# Shaping a nanobody against the toxin RelE

The target is the bacterial addiction module toxin RelE: MTLPKKEDYIFYQGEKFQVEFYFTKTGKMPAKEYLEKESLDVQVKLAALVKYIADYGRLYDITKFRKVDSRDNIFEFKPVNHRFFSFFYKGRKIIITNAYMKKSQKVSKGDLEKARNMKKAYADRIKGGIYYEKN

The starting binder is a nanobody (VHH) of 120 residues: QWQLVESGGGLVQAGGSLRLSCTASGFTFSKYFMGWYRQTAGNEREWVALINRKDDAGYADSVKGRFTISRDNAKNTVYLQMNSLKPEDTAVYYCTAGRGISILLGRGYWGQGTPVTVSS

Backbone model:
Amino acid sequence: MTLPKKEDYIFYQGEKFQVEFYFTKTGKMPAKEYLEKESLDVQVKLAALVKYIADYGRLYDITKFRKVDSRDNIFEFKPVNHRFFSFFYKGRKIIITNAYMKKSQKVSKGDLEKARNMKKAYADRIKGGIYYEKN
Amino acid sequence: QWQLVESGGGLVQAGGSLRLSCTASGFTFSKYFMGWYRQTAGNEREWVALINRKDDAGYADSVKGRFTISRDNAKNTVYLQMNSLKPEDTAVYYCTAGRGISILLGRGYWGQGTPVTVSS
């Protein structure tokens, strides 16, 4: 019924960007749920990458963060052998959508399509005024 | 009202050991990640260690192998055992508590700090 609170979806407020977890209309956060099931090592390494990018605005090391989809401008954080898809949005936001464990050198097409769909849903819900709580 | 109270800081010679304690109240301790940060003069606070609800621990690279975080849920207390201390470990050490990994990102409850001085 109620949307997630800021303390639940805001991962980090950096100097350059606020990093958030995407949440569905039922309040589920796929990337956050994935992260919480992973080892502490993965969690620590993702948090470090998020902090760096959110504070400095950029990370040159493509083994840690890169664009993976030019059609919809999807990016990935690369902690260890896990991949967290994300996108930049107006208002200095980075939204983390979903994640998967890398099994090959190729990007998972199914998980990338999920990220594209979540980006579209986010944008539609923002346009409709129904994503964030109005207070 | 939540509270985090650190103790166990002090002066110690290089190579020595100290054990910090942090006693918590006002929240359900067993449901929280606990952690330690430190701050040297003129610098931002830096993460040192964290322990999740399942007693899995993580450490900053600078302290791995020398420091051990542990918790006692019956006493609402988190510990930081600091061995093989170096002068660069001199700092004010802060206890922190949070509901998830965002504790690493500085979000949550903070104690007042306990100073540690490591003399050469």

Numbering is sequential along each chain and follows no antibody scheme. The site on RelE combines helical residues L40, Q43, V44, A47 and K51 with strand residues F11 and Y12, preceded by I10 and the acidic E7 and D8.

Initially, binder L50 and D56 in CDR2 rest against target L40, while framework W47 meets target V44. In CDR3, I101 contacts target F11 and Q43, L104 covers target V44 and A47, and L105 sits among target F11, Y12, A47 and K51. Binder R107 hydrogen-bonds to the target backbone at E7 and I10.

All structures and mutation effects here come from computational prediction, not measurement. Each trial modifies the baseline, meaning the best design so far.

## Trial 1

R99Y+L104F+L105I sharply decreases predicted affinity. No reliable pose emerges, so the new contacts are unknown. Both leucines lay against the target, which suggests that reshaping them disturbs the fit, but the three CDR3 mutations cannot be separated.

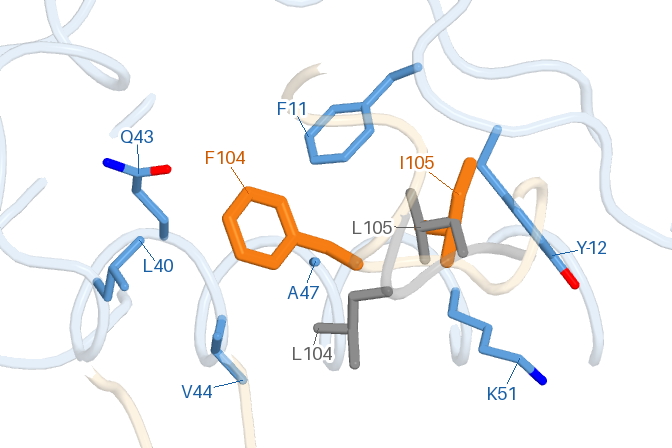
Binder L105I and L104F near target F11, Y12, V44 and A47, with old side chains gray, new ones orange and target residues blue. The close-ups each come from a single predicted structure, whose polar contacts are dashed; only those that persist from model to model count as bonds in the text.

## Trial 2

F33P+R99E+S102N is expected to give a weaker binder. Position 33 in CDR1 loses its faint contact with target L40 and Q43, and position 102 no longer grazes target F11. Binder L104 and L105 also leave target A47, and gains elsewhere, such as binder I101 reaching target F21, apparently do not compensate.

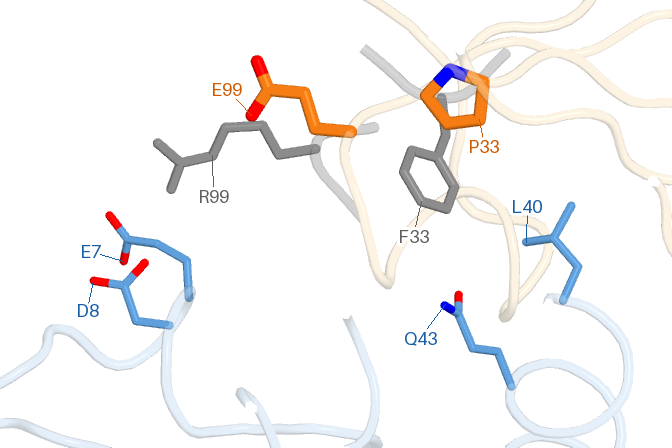
Binder F33P and R99E with target E7, D8, L40 and Q43.

## Trial 3

With D56M+R99N+R107Y, predicted affinity falls steeply. Methionine 56 preserves the contact with target L40, and position 99 still has no steady partner. Tyrosine 107 trades the arginine's backbone bonds at target E7 and I10 for contact with target Y12 and a backbone bond at target Q13, plausibly a poor exchange.

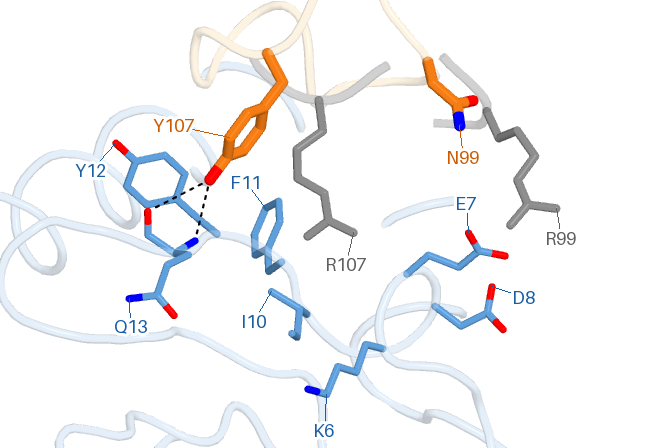
Binder R107Y and R99N with target E7, D8, I10, Y12 and Q13.

## Trial 4

L50W+I101Q+L104F greatly reduces predicted binding, leaving no trustworthy pose. All three original side chains are aliphatic and touch the target. Larger rings may crowd target L40 and V44, and polar glutamine may suit target F11 less well than isoleucine.

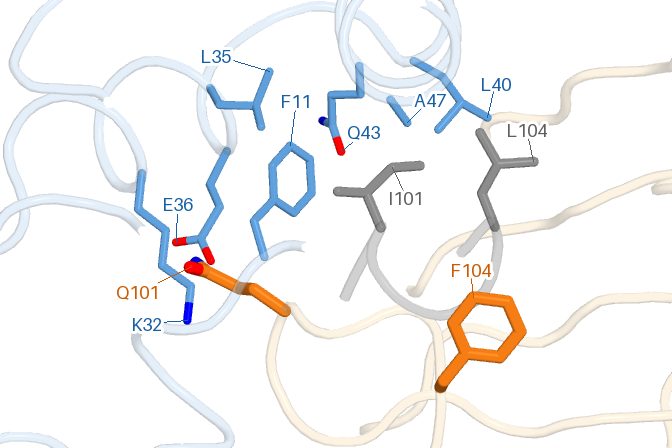
Binder I101Q and L104F, overlaid on the earlier design's pose, with target F11, L40, Q43 and A47.

## Trial 5

R107L alone is expected to hurt. The arginine's hydrogen bonds to the backbone of target E7 and I10 disappear, and leucine only brushes target F11. A hydrocarbon side chain cannot donate hydrogen bonds, which probably explains the loss. The starting design remains the baseline.

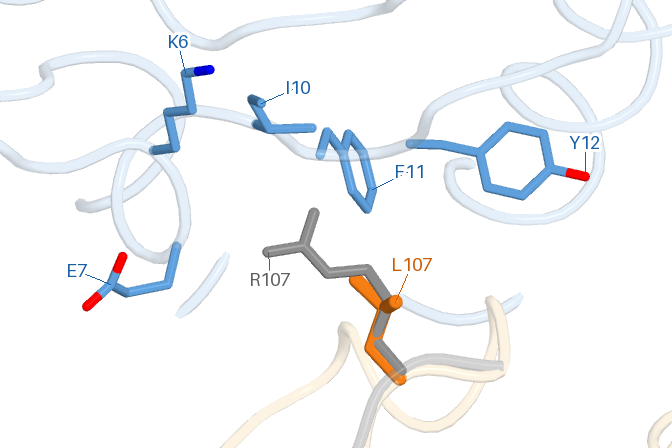
Binder R107L with target E7, I10 and F11.

## Trial 6

F33Y+D56E+L105F increases predicted affinity, and all three mutations enter the baseline. Tyrosine 33 rests on target Q43 and hydrogen-bonds to it, where phenylalanine hardly made contact. Glutamate 56, one methylene longer than aspartate, gains a hydrogen bond to the backbone of target L40. Phenylalanine 105 presents a larger, aromatic surface to the leucine's former partners, target F11, Y12, A47 and K51, although binder L104 loses target A47. Any of the three could contribute.

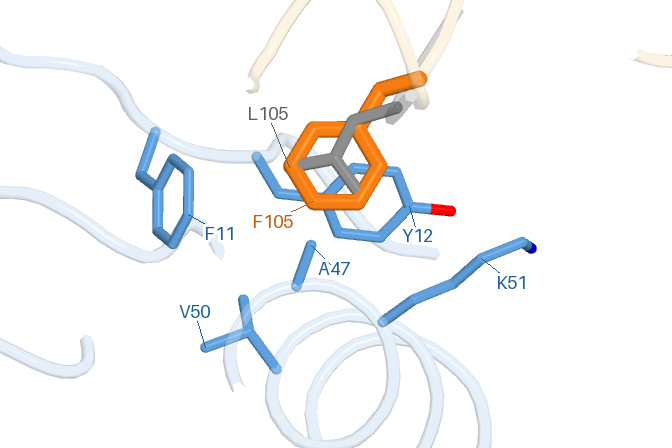
Binder L105F among target F11, Y12, A47 and K51.

## Trial 7

Y33T+R53F+G58L lowers predicted affinity. Threonine 33 gives up the hydrogen bond to target Q43, and position 53 loses a light touch on target E36. Leucine 58 reaches target L40, D41 and V44, where glycine only skimmed L40, and the pose shifts. New contacts need not make up for lost ones.

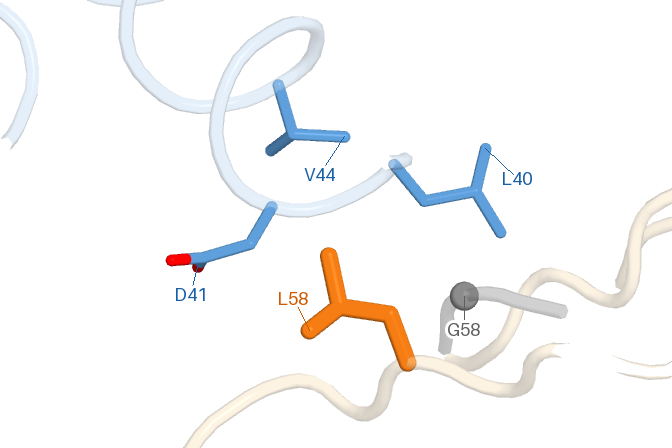
Binder G58L with target L40, D41 and V44.

## Trial 8

N52V+K54P+F105N is expected to make a much weaker binder. Small, polar asparagine 105 retains only target Y12 from the phenylalanine's partners, a likely cost on this largely hydrophobic patch. Valine 52 settles against target L40, but proline 54 loses lysine's faint contact with target K37, and binder E56 loses its backbone hydrogen bond.

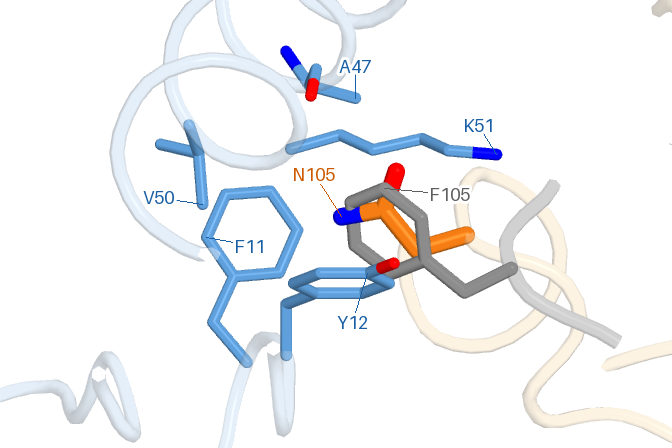
Binder F105N with target F11, Y12, A47 and K51.

## Trial 9

G58A improves predicted binding and is carried forward. Glycine at this CDR2 position scarcely reaches target L40, whereas alanine sits against it. Because the mutation stands alone, it earns the credit; the added methyl group probably fills a small hydrophobic gap.

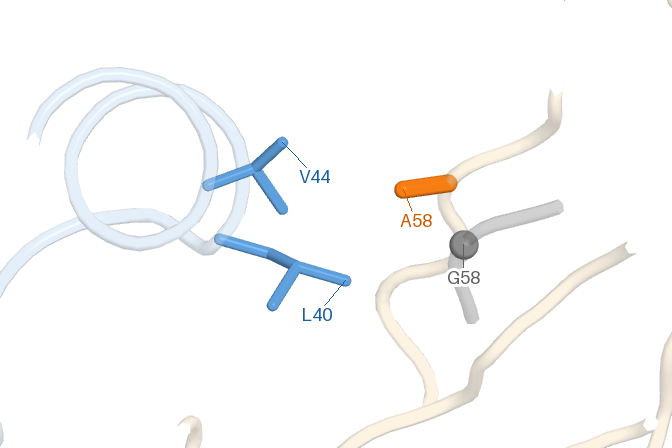
Binder G58A beside target L40 and V44.

## Trial 10

Y33F+N52Y+R107T causes a large fall in predicted affinity. Removing the hydroxyl at 33 removes the hydrogen bond to target Q43, and threonine 107 loses the arginine's backbone bond, made to target F11 in this baseline. Position 52 stays marginal. The pose shifts and binder E56 loses its hydrogen bond too, suggesting a broad loss of polar anchoring.

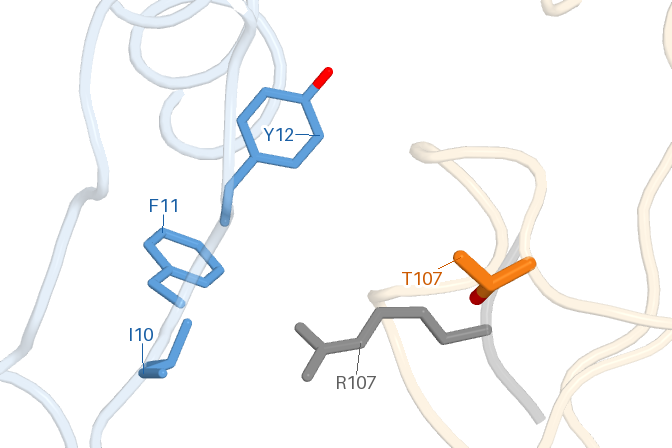
Binder R107T with target I10, F11 and Y12.

## Trial 11

With Y33F+K54Y+F105V, predicted binding is reduced. The hydrogen bond to target Q43 again disappears, and tyrosine 54 finds no steady partner. Valine 105 keeps target F11 and Y12 but touches target K51 in place of A47. Either the missing hydroxyl or the smaller side chain at 105 could be responsible.

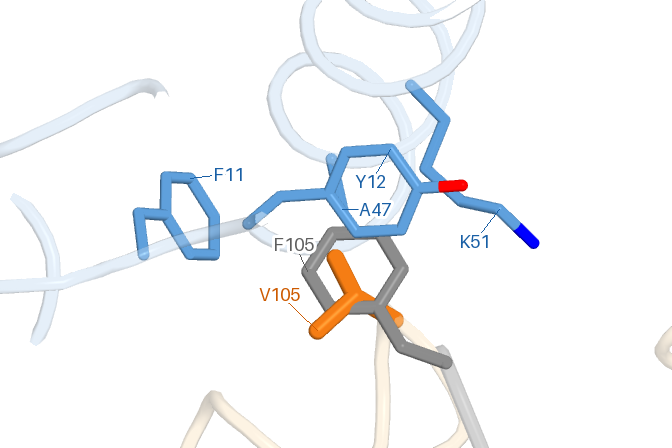
Binder F105V with target F11, Y12, A47 and K51.

## Trial 12

K31R leaves predicted binding essentially unchanged and is not kept. Neither lysine nor arginine at this CDR1 position steadily engages the target, and the positive charge is conserved.

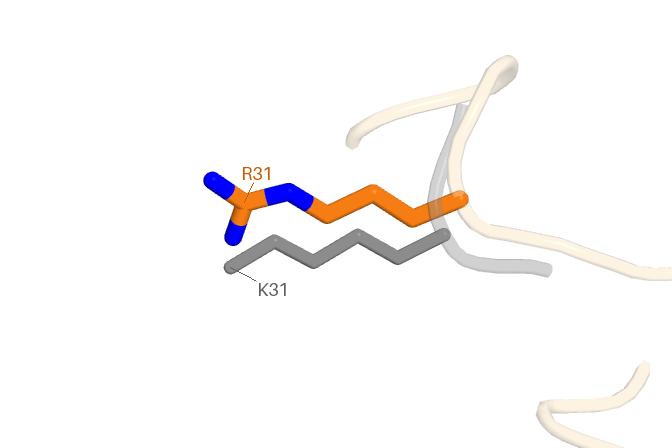
Binder K31R, with no target residue near enough to draw.

## Trial 13

With A57T+S102E+G108A, predicted affinity rises, giving a new baseline. Glutamate 102 lies against target F11, perhaps through its methylene groups, where serine had no steady contact. Position 57 still only grazes target L40, and 108 stays out of contact. The new contact is a possible explanation, but an indirect effect on loop shape cannot be excluded.

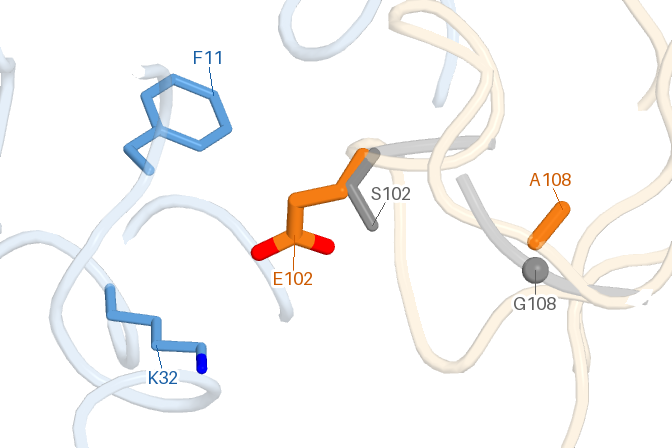
Binder S102E and G108A with target F11 and K32.

## Trial 14

N52G+F105M+R107G is expected to hurt badly. Methionine 105 keeps the phenylalanine's partners and adds target V50, but glycine 107 loses the backbone bonds to target I10 and F11. The pose shifts, binder E56 loses its hydrogen bond, and binder R99 loses the salt bridges it makes to target E7 and D8 in the baseline. These polar losses may outweigh the retained hydrophobic contact.

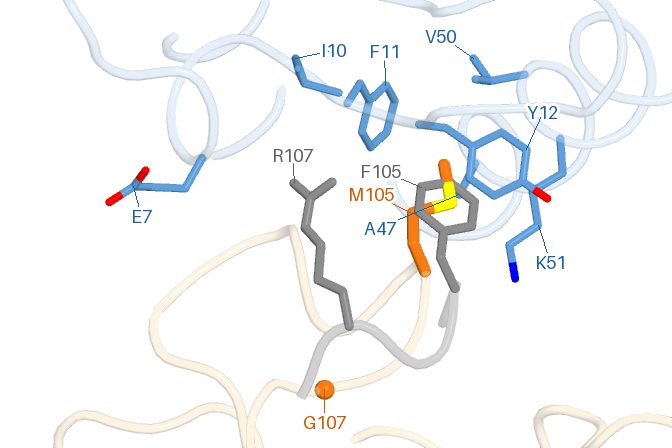
Binder F105M and R107G with target I10, F11, Y12, A47 and V50.

## Trial 15

E56D+T57A+F105T strongly decreases predicted affinity. The shorter aspartate 56 loses the backbone bond and only skims target S39 and L40, while position 57 remains marginal. Threonine 105 gains a backbone bond to target F11 but leaves target A47, and binder I101 and E102 both come off target F11. The new bond seems a poor substitute.

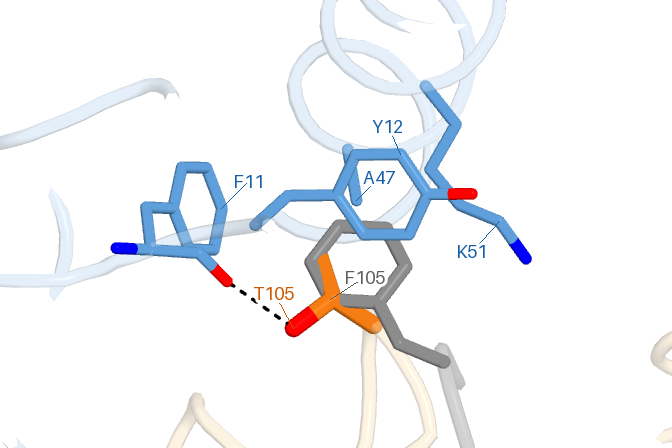
Binder F105T with target F11, Y12, A47 and K51.

## Trial 16

N52Y+R53M+K54Q is expected to yield a far weaker binder. Tyrosine 52 contacts target L40 more fully, but binder E56 loses its backbone bond there. Binder R53 and K54 had lightly touched the mostly acidic target stretch E36 to E38, and their replacements do not. Lost charge attraction and added bulk at 52 are both plausible causes.

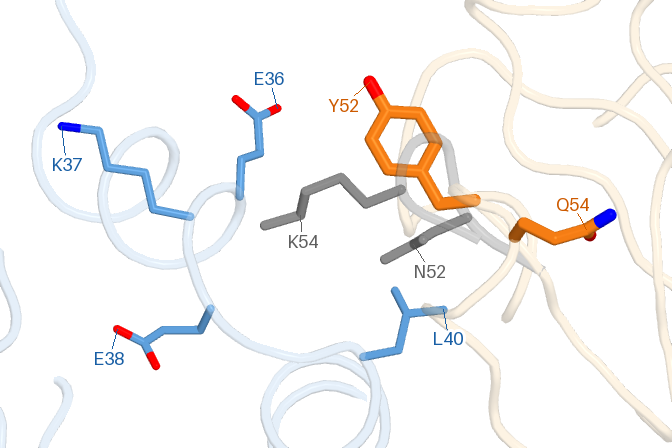
Binder N52Y and K54Q with target E36, K37, E38 and L40.

## Trial 17

K31R, now on the updated baseline, again makes no appreciable difference to predicted affinity. Position 31 has no steady target contact with either side chain, and lysine stays.

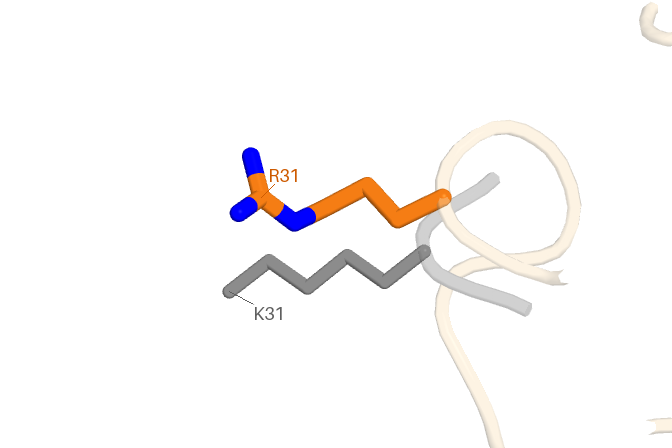
Binder K31R, with no target residue within drawing range.

## Trial 18

With G98A, predicted binding is about the same, so the baseline stands. Neither residue at this CDR3 position steadily contacts the target. Binder R99 loses its salt bridge to target D8, and binder E102 leaves target F11; the contacts do not explain why these losses are tolerated.

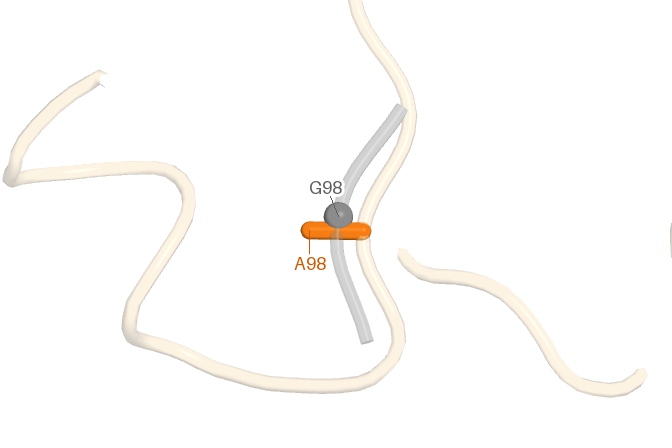
Binder G98A, with no target residue close enough to show.

## The resulting design

The best design comes from trial 13 and is expected to bind far more strongly than the start, with a confidently modelled interface. It carries F33Y+D56E+A57T+G58A+S102E+L105F+G108A.

Its sequence is: QWQLVESGGGLVQAGGSLRLSCTASGFTFSKYYMGWYRQTAGNEREWVALINRKDETAYADSVKGRFTISRDNAKNTVYLQMNSLKPEDTAVYYCTAGRGIEILFGRAYWGQGTPVTVSS

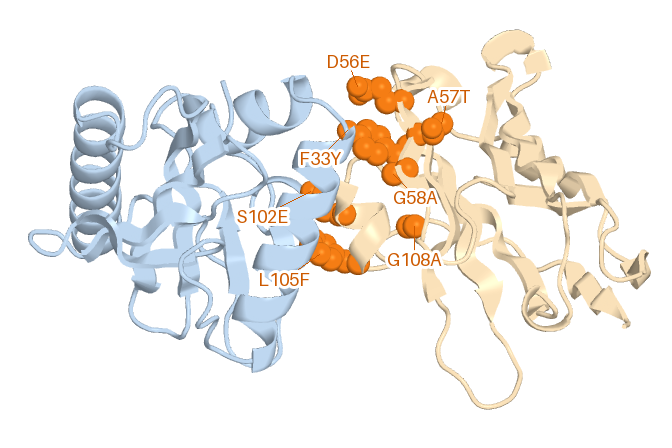
The whole final complex, with the target pale blue, the binder pale orange and side chains that differ from the start as orange spheres.

## What RelE wants from a binder

The predictions favor hydrophobic cover across the target's helical face and strand. Binder L50 and A58 meet target L40, binder I101 and L104 meet target V44, and binder F105 lies among target F11, Y12, A47 and K51. Alanine is preferred to glycine at 58. A large aromatic side chain appears best at 105, although every mutation there came with others.

Around this core, the predictions favor polar side chains long enough to form hydrogen bonds: tyrosine at 33 for target Q43, glutamate at 56 for the backbone of target L40, and arginine at 107 for the backbone of target I10 and F11. Of these, only 107 is tested alone. Binder R99 pairs with target E7 and D8, and binder E102 touches target F11, though the D8 bridge and the E102 contact seem dispensable.

The predictions argue against replacing binder R107, removing the hydroxyl at 33, shortening 56, or placing small or polar residues at 105. Combinations that add aromatic bulk at 50, 52 or 104, or strip the positive charges at 53 and 54, are also disfavored, with individual blame unresolved.